Changes to a minibinder against a putative restriction endonuclease domain

The target is a putative restriction endonuclease domain-containing protein from Kineosporiaceae.

Target sequence: MRQQVRIADLPEDSTWPKHEIIDGTLIVTPYAGLPHQAAVGRLHLALAGAAPDGVVVYPGANVRRVADGGESLLIPDVVVARADTTDPTYLAPEDVLVAVEVVSPGSRTMDLVTKRATYAAWGIPAYLVLDLAAPAGEGLTWHGDTSAVAWAVAAVQG

Starting binder: GYEIIIKLPDGSAFVMFFDAGSGLEFTEEEAKAIIIVNAKVILENYELPEEDRKQLEDMVKELESQ

The two are predicted to dock like this:
């Protein structure tokens, strides 16, 4: 019988390390180093400074999803969310506009593959990653085509 | 889905994913606004290579012209 991790199973005093749950599977992330913490702080300030009325930018808010397959809890480094939430402790995925992660080399697959797929499955419209040690490569890259722009244009016009 | 990758001079990179296809409710104006706000935050707070800055600025202008 498969055992699923629930929020109630997490340590009561779990300030460090970060404990996350994806569909009942526990993920434990070590305490971040100073470059990661500085990058999170800078990005949080930039996003908060740009936030319009009706939007709140949280540093590390809990995003909880309950589904037939179990509980999930993710704690993005920064969360851009609608201000009209009703739960004082947890954001629901439908309240989240942007999930933000700052990524170090040791977490790249989790953040670029697994969490990308998870946030997309939750219907969160944007996932912003700041990769602190990105592999060498091209500057600005647009995958798929210009369709993110074309998609937004088509939606406005339709 | 779509992704935009923006390399920064210090060796870091922004990656923006727009993969929402699960049927959750948000308006297309909300999606457009999210793209514009994120792009402007990057433009206003981070150094970009000149060609990447121009390309991102052009994207923002296109979205705002609609």
């Amino acid at each position: 019988m498969r055992q699923q991790v629930r929020i109630a199973d997490l340590p009561e005093d779990s300030t460090w390390p970060k404990h996350e749950i994806i569909d009942g599977t526990l993920i434990v992330t070590p305490y971040a180093g100073l470059p990661h913490q500085a990058a999170v702080g800078r990005l949080h300030l930039a996003l908060a400074g740009a936030a319009p009325d009706g939007v709140v930018v949280y540093p590390g808010a809990n995003v909880r999803r309950v589904a037939d397959g179990g509980e999930s809890l993710l704690i993005p480094d920064v969360v851009v969310a609608r201000a009209d939430t009703t739960d004082p402790t947890y954001l629901a995925p439908e309240d989240v506009l942007v999930a933000v992660e700052v990524v170090s080399p040791g977490s790249r697959t989790m953040d670029l593959v697994t969490k990308r797929a998870t946030y997309a499955a939750w219907g969160i419209p944007a996932y912003l990653v700041l990769d602190l040690a990105a592999p060498a490569g091209e500057g600005l890259t647009w995958h798929g085509d210009t369709s993110a722009v074309a998609w937004a244009v088509a939606a406005v016009q339709g | 889905g779509y992704e935009i990758i923006i390399k920064l001079p210090d060796g870091s990179a922004f990656v923006m994913f727009f993969d929402a296809g699960s049927g959750l409710e948000f308006t297309e104006e909300e999606a457009k606004a999210i793209i514009i706000v994120n792009a402007k935050v990057i433009l206003e707070n981070y150094e970009l290579p000149e060609e990447d800055r121009k390309q991102l600025e052009d994207m923002v202008k296109e979205l705002e012209s609609q």

All structures and binding effects here come from computation, not from measurement.

Mutant 1 changes the starting binder's lysine 7 to phenylalanine, phenylalanine 17 to asparagine and glutamine 66 to glutamate. Lys7 hydrogen-bonds to the target's Pro135 backbone, Phe17 rests on target Leu112, Arg116, Tyr127 and Val129, and Gln66 has no lasting contact. Predicted binding after these changes is much weaker. No reliable pose emerges. Losing the ring at 17 is a plausible cause, though the changes cannot be separated. The starting design remains the baseline.

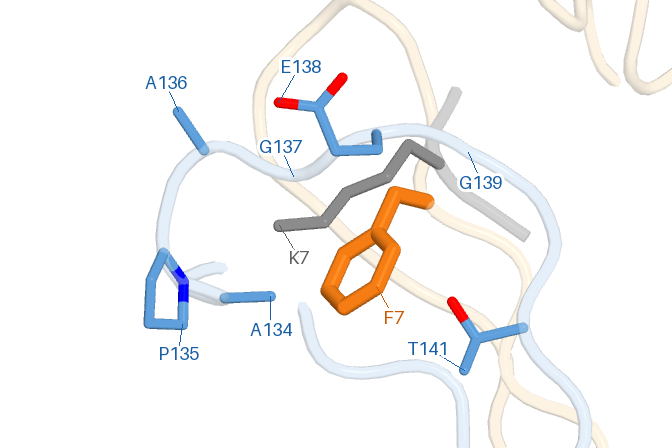
Lysine 7 to phenylalanine near target Pro135 and Glu138, with the old side chain gray, the new one orange and target residues blue. Here and below, any dashes link polar atoms that lie close in one sampled model; the discussion ignores those that don't recur across predictions.

Mutant 2 changes binder aspartate 19, a loop residue salt-bridged to target Arg116, to proline. Computed affinity turns out lower. Proline touches target Ala120 and Pro125, which apparently does not repay the lost charge pair.

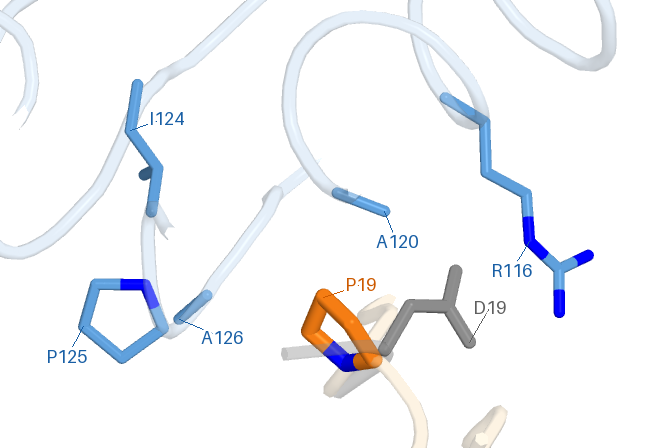
Aspartate 19 to proline, with target Arg116, Ala120 and Pro125.

Mutant 3 changes lysine 7 to arginine and valine 15 to isoleucine in the binder's strands. Lys7 lies along the target's Pro135 to Gly139 loop, and Val15 pairs backbones with target Val129. Per the model, binding moves sharply upward from the baseline. Arg7 adds hydrogen bonds to the target backbone at Glu138 and Gly139, and Ile15 adds side-chain contact with Val129. Either the better-held loop or the extra nonpolar bulk could be responsible. Both changes enter the baseline.

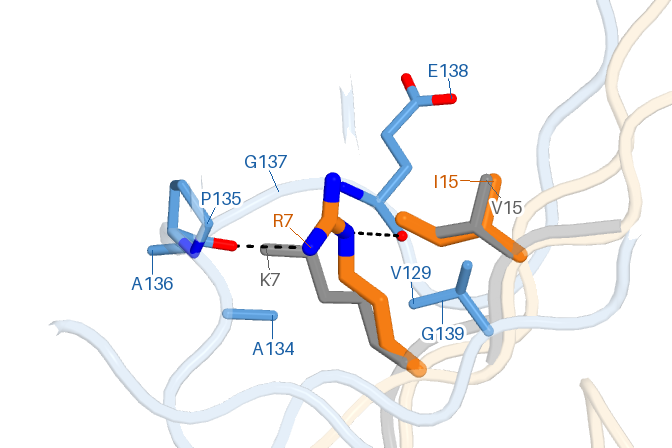
Lysine 7 to arginine and valine 15 to isoleucine, with target Val129 and Ala134 through Gly139.

Mutant 4 changes binder glutamate 3 to methionine, alanine 13 to leucine and glutamine 66 to arginine. Glu3 salt-bridges target Arg116 and hydrogen-bonds to His143, Ala13 pairs with the target's Asp131 backbone, and Gln66 grazes target Trp151 and Ala152. The changes make predicted binding much weaker. Met3 holds no steady contact, the binder shifts, and its Arg7 and Gly11 lose hydrogen bonds to the target loop. Lost charge at 3 and crowding at 13 may both contribute.

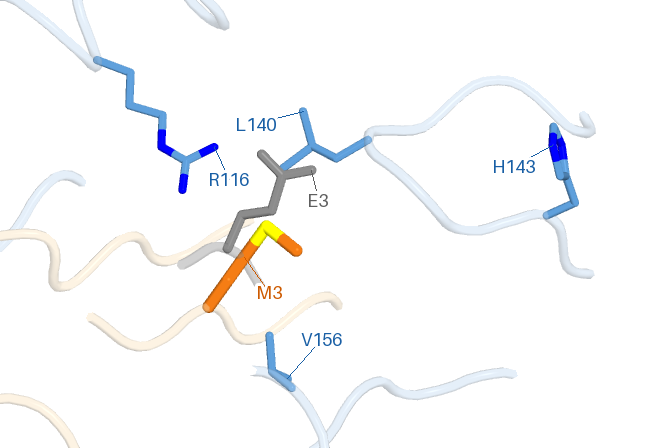
Glutamate 3 to methionine, with target Arg116 and His143.

Mutant 5 changes binder phenylalanine 14, seated against target Leu43, Leu128 and Leu130, to valine. By prediction, this strongly disfavors complex formation. The model cannot place the binder with confidence, probably because valine is too short to fill this leucine patch.

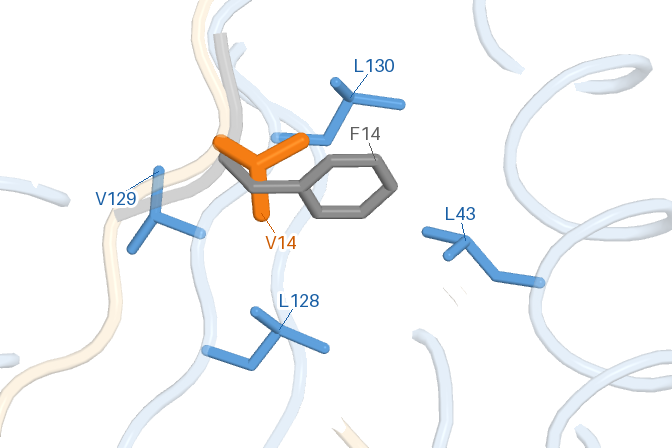
Phenylalanine 14 to valine, with target Leu43, Leu128 and Leu130.

Mutant 6 changes glycine 11, whose backbone bonds to that of target Ala134, to phenylalanine. In the model, this change in the binder greatly weakens binding to the target. No dependable complex results. The start of the binder's second strand may need glycine's small size or backbone freedom.

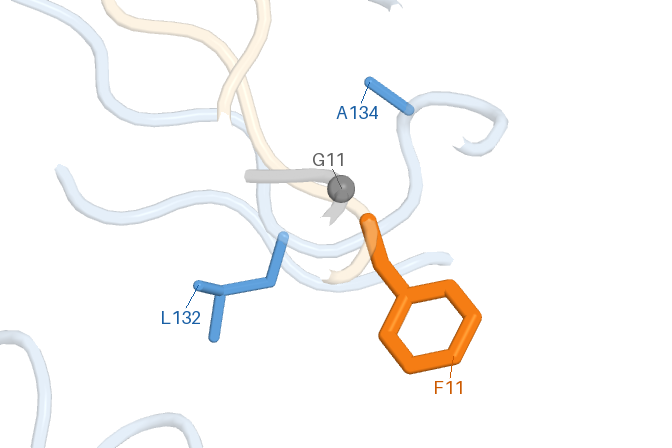
Glycine 11 to phenylalanine, with target Leu132 and Ala134.

Mutant 7 changes binder aspartate 19 to alanine and glutamate 62 to alanine. Asp19 pairs with target Arg116, and Glu62 leans on target Val156. Modelled binding after the changes is weaker. Ala19 touches target Ala120 and bonds to the Pro125 backbone, while Ala62 hardly reaches Val156. As with proline, the missing salt bridge is a likely cost.

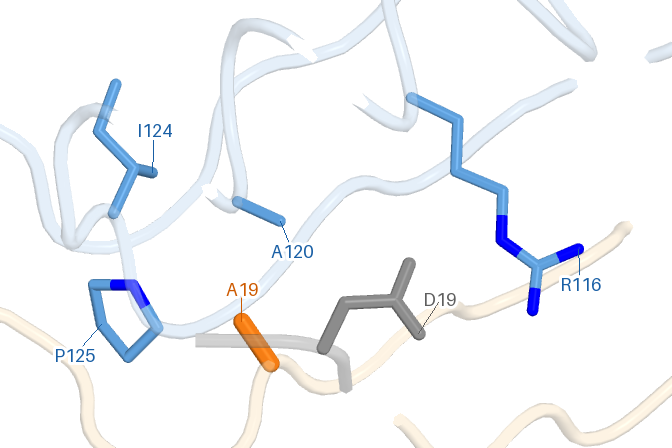
Aspartate 19 to alanine, with target Arg116, Ala120 and Pro125.

Mutant 8 changes binder tyrosine 46, a loop residue lying against target Arg42 and Leu43, to asparagine. Predicted affinity turns out far lower. The pose becomes uncertain, and a short polar side chain presumably cannot cover this target helix as the ring does.

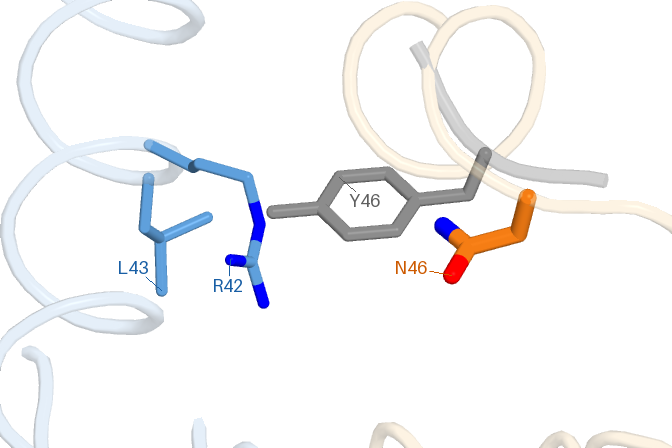
Tyrosine 46 to asparagine, with target Arg42 and Leu43.

Mutant 9 changes binder phenylalanine 17 to tyrosine and leucine 63 to phenylalanine. Phe17 contacts target Leu112, Arg116, Tyr127 and Val129, and Leu63 meets target Ala152. Per the model, binding moves neither clearly up nor down. Tyr17 keeps all of those partners but Leu112, while Phe63 has no stable contact. Keeping a ring at 17 seems sufficient. Neither change is carried forward.

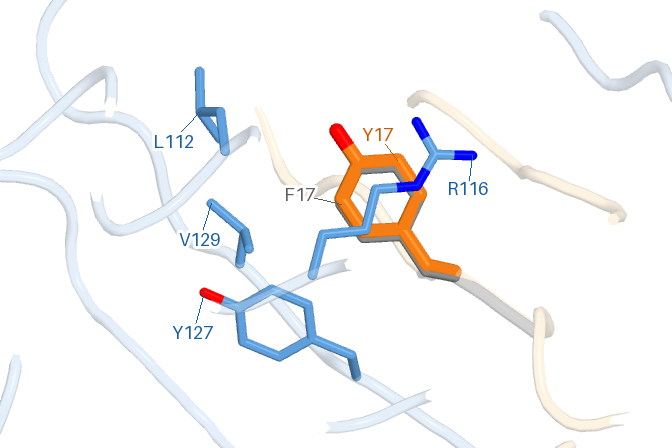
Phenylalanine 17 to tyrosine, with target Leu112, Arg116, Tyr127 and Val129.

Mutant 10 changes binder phenylalanine 14, on the target's leucine patch, to methionine. This makes computed binding much weaker. There is no trustworthy pose. Since valine and methionine are both hydrophobic, the patch appears to need the ring's size and flat shape as well.

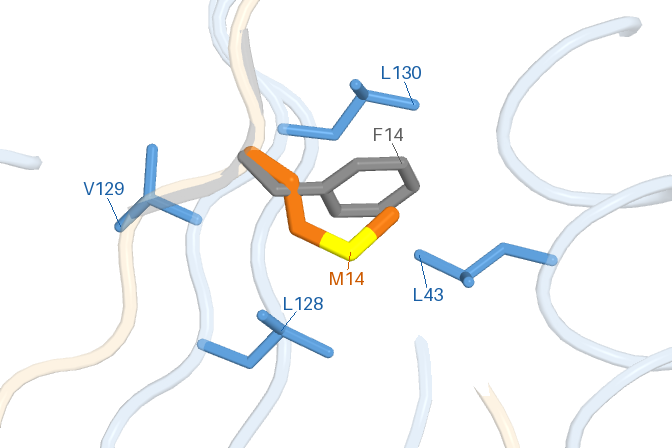
Phenylalanine 14 to methionine, with target Leu43, Leu128 and Leu130.

Mutant 11 changes valine 37 to tyrosine in the binder's first helix, where valine only brushes target Ala50. The change is expected to favor complex formation. Tyrosine reaches target Leu47, Ala50, Ala51, Pro52 and Val80 and hydrogen-bonds to the Leu47 backbone. It likely fills a nonpolar hollow that valine leaves open. Tyr37 joins the baseline.

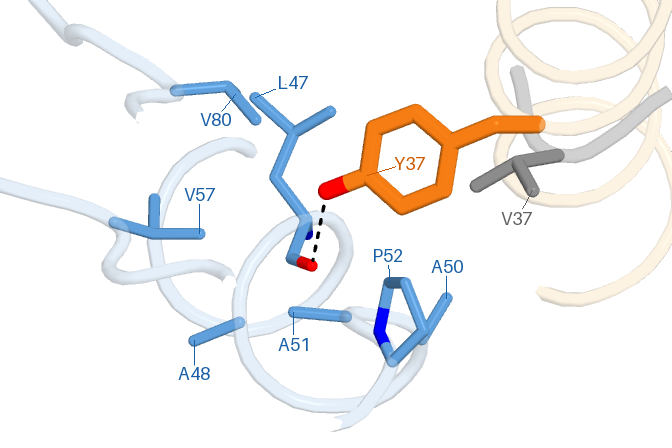
Valine 37 to tyrosine, with target Leu47, Ala50, Pro52 and Val80.

Mutant 12 changes serine 12 to phenylalanine and alanine 13 to phenylalanine. Ser12 touches target Leu132, and Ala13 pairs with the target's Asp131 backbone. As computed, these changes in the binder greatly weaken binding to the target. The rings keep those partners, but binder Gly11 loses its bond to target Ala134 and binder Arg7 leaves target Glu138. The added bulk may push the target loop away.

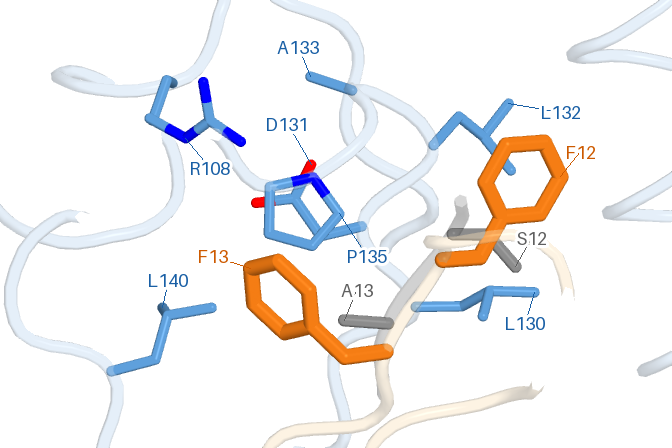
Serine 12 and alanine 13 to phenylalanine, with target Asp131, Leu132 and Pro135.

Mutant 13 changes binder isoleucine 4 to leucine, glutamate 25 to asparagine and proline 49 to isoleucine. Ile4 rests on target Trp142, Glu25 skims target Arg82, and Pro49 has no regular partner. Predicted binding after the changes is stronger. Leu4 reaches target Ala148 and Trp151 as well as Trp142, and binder Met16 also meets Trp151, although the first strand loses backbone bonds to target Thr141 and His143. Asn25 and Ile49 contact little or nothing, so better packing around Trp151 is a plausible but untested explanation. All three changes enter the baseline.

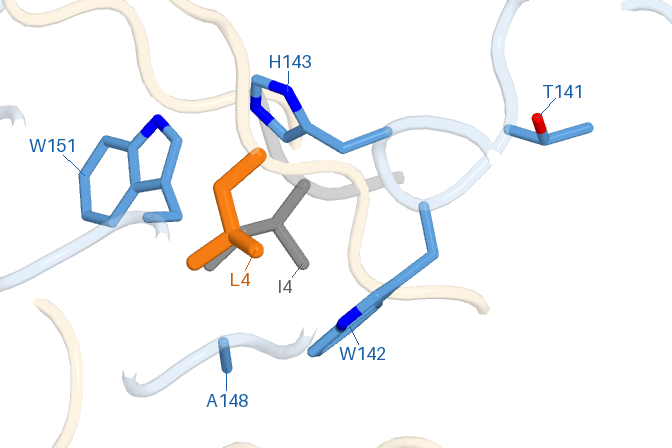
Isoleucine 4 to leucine, with target Trp142, Ala148 and Trp151.

Mutant 14 changes binder alanine 13 to aspartate and tyrosine 46 to leucine. Ala13 pairs with target Asp131, and Tyr46 covers target Arg42 and Leu43. Modelled affinity turns out far lower. Leu46 loses those contacts, and Asp13 touches target Ala134 while binder Gly11 loses its bond there. The missing ring and an acid placed beside Asp131 could each be costly.

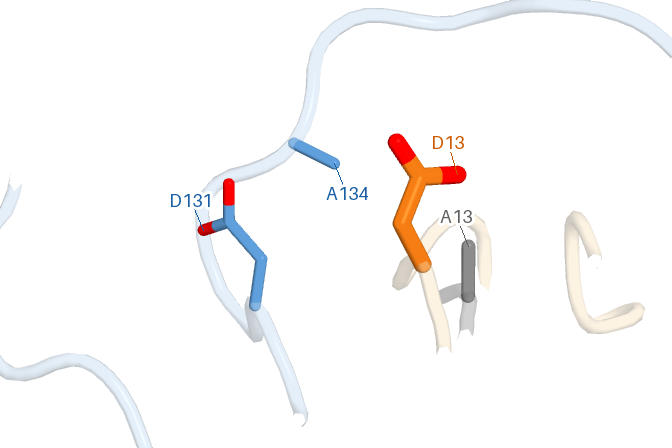
Alanine 13 to aspartate, with target Asp131 and Ala134.

Mutant 15 changes binder phenylalanine 18, nestled among target Pro125, Ala126, Trp151 and Ala155, to lysine. Per the model, binding moves steeply downward. No convincing pose remains, probably because a charge now faces a nonpolar site.

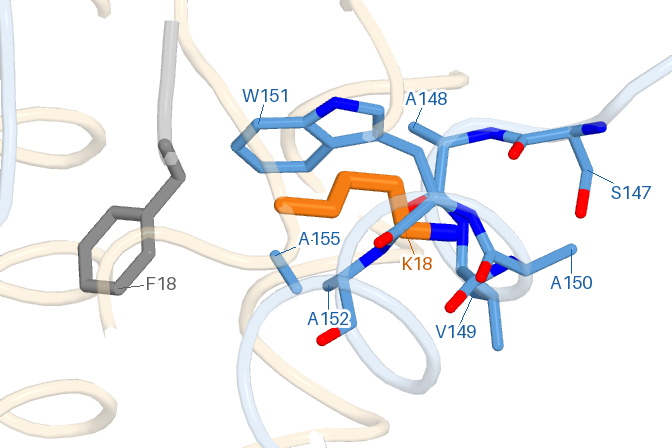
Phenylalanine 18 to lysine, laid onto the baseline pose, with target Trp151 and Ala155.

Mutant 16 changes binder phenylalanine 26, a loop residue against target Pro125, to proline. This makes predicted binding about the same. Proline still meets Pro125, suggesting that a small nonpolar ring is enough here. The baseline keeps phenylalanine.

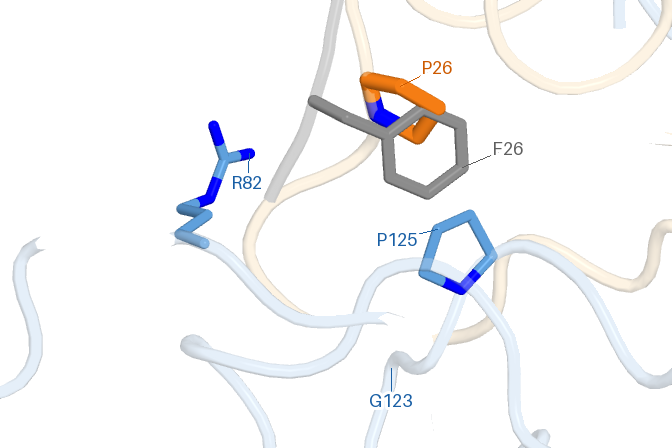
Phenylalanine 26 to proline, with target Arg82, Gly123 and Pro125.

Mutant 17 changes binder serine 12 to tyrosine, methionine 16 to phenylalanine and glutamine 55 to lysine. Ser12 touches target Leu132, Met16 meets target Trp151, and Gln55 contacts target Ser147 and bonds to the Ala148 backbone. The set is predicted to disfavor complex formation. Phe16 adds target Ala126 and Leu128, but Lys55 trades its hydrogen bond for contact with target Trp142. Tyr12 stays on Leu132, while its neighbor Gly11 loses the bond to target Ala134. The lost bonds may outweigh the added packing.

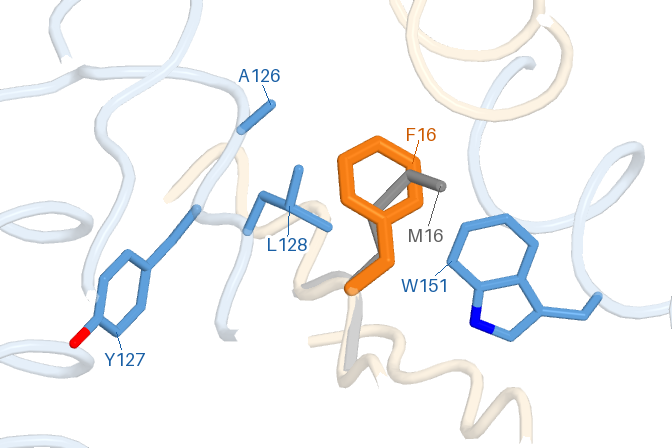
Methionine 16 to phenylalanine, with target Ala126, Leu128 and Trp151.

Mutant 18 changes methionine 16 to tyrosine, isoleucine 42 to glutamine and leucine 63 to arginine. The old residues touch target Trp151, Leu128 (faintly) and Ala152, respectively. In the prediction, these changes in the binder greatly weaken binding to the target. The binder has no reliable placement. Each change adds polarity near nonpolar surface, and any of them could be responsible.

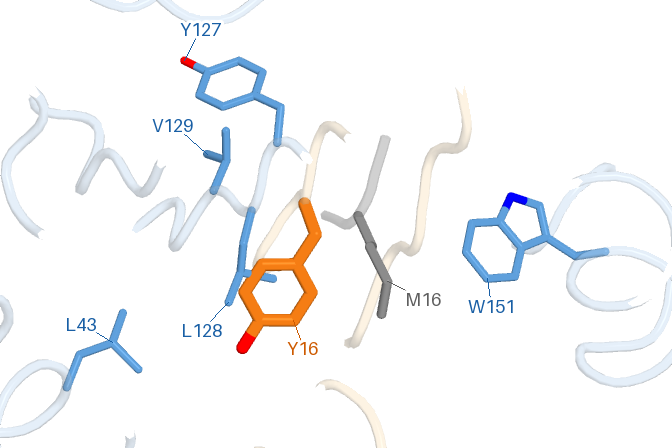
Methionine 16 to tyrosine, laid onto the baseline pose, with target Leu43, Leu128 and Trp151.

Mutant 19 changes binder alanine 13 to phenylalanine, phenylalanine 18 to leucine and asparagine 45 to tyrosine. Ala13 pairs with target Asp131, Phe18 contacts target Pro125, Ala126, Trp151 and Ala155, and Asn45 meets target Arg42 and Ala46. Computed binding after the changes is weaker. Phe13 presses on Asp131, Leu18 no longer reaches Pro125, and Tyr45 keeps the old contacts. Binder Gly11 again loses its bond to target Ala134, so crowding at 13 may add to the cost of a smaller residue at 18.

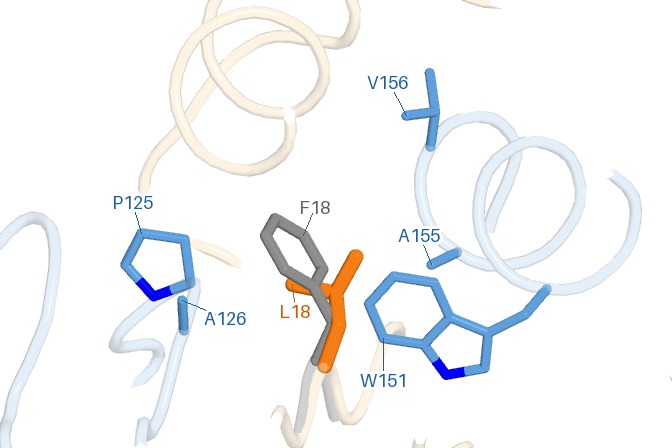
Phenylalanine 18 to leucine, with target Pro125, Ala126, Trp151 and Ala155.

The best design is mutant 13, predicted to bind far better than the start and with a confidently modelled interface. It carries isoleucine 4 to leucine, lysine 7 to arginine, valine 15 to isoleucine, glutamate 25 to asparagine, valine 37 to tyrosine and proline 49 to isoleucine.

Final binder: GYELIIRLPDGSAFIMFFDAGSGLNFTEEEAKAIIIYNAKVILENYELIEEDRKQLEDMVKELESQ

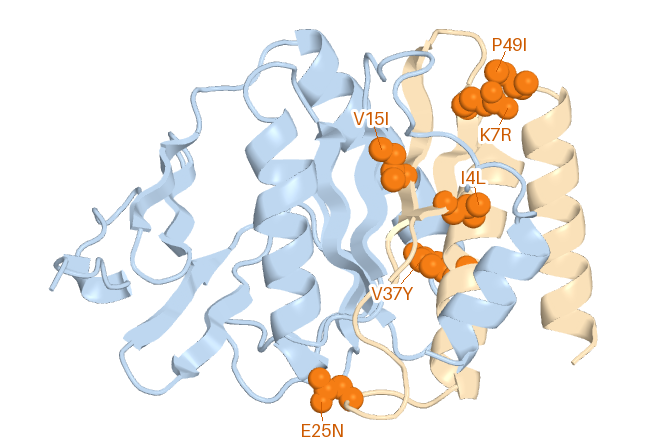
The whole final complex, with the target pale blue, the binder pale orange and side chains that differ from the start as orange spheres.

The predictions favor a binder strand that pairs with the target backbone at Tyr127, Val129, Asp131 and Ala134, supported by aromatic side chains. These are binder Phe14 on the leucine patch, phenylalanine or tyrosine at 17 beside target Arg116, Phe18 by target Pro125 and Trp151, Tyr37 by target Leu47, and Tyr46 over target Arg42 and Leu43. They also favor keeping binder Asp19, and probably Glu3, paired with target Arg116. Binder Leu4, Arg7 and Ile15 are favored only as parts of combined changes, and Arg7 is not among the final design's steady contacts.

The predictions disfavor shrinking the aromatic anchors, placing charge or polarity against the nonpolar surface around target Trp151, and enlarging binder Gly11, Ser12 or Ala13. Every mutant with a larger residue in that stretch fares worse, though most carry other changes too, and each loses either a reliable pose or the backbone bond to target Ala134.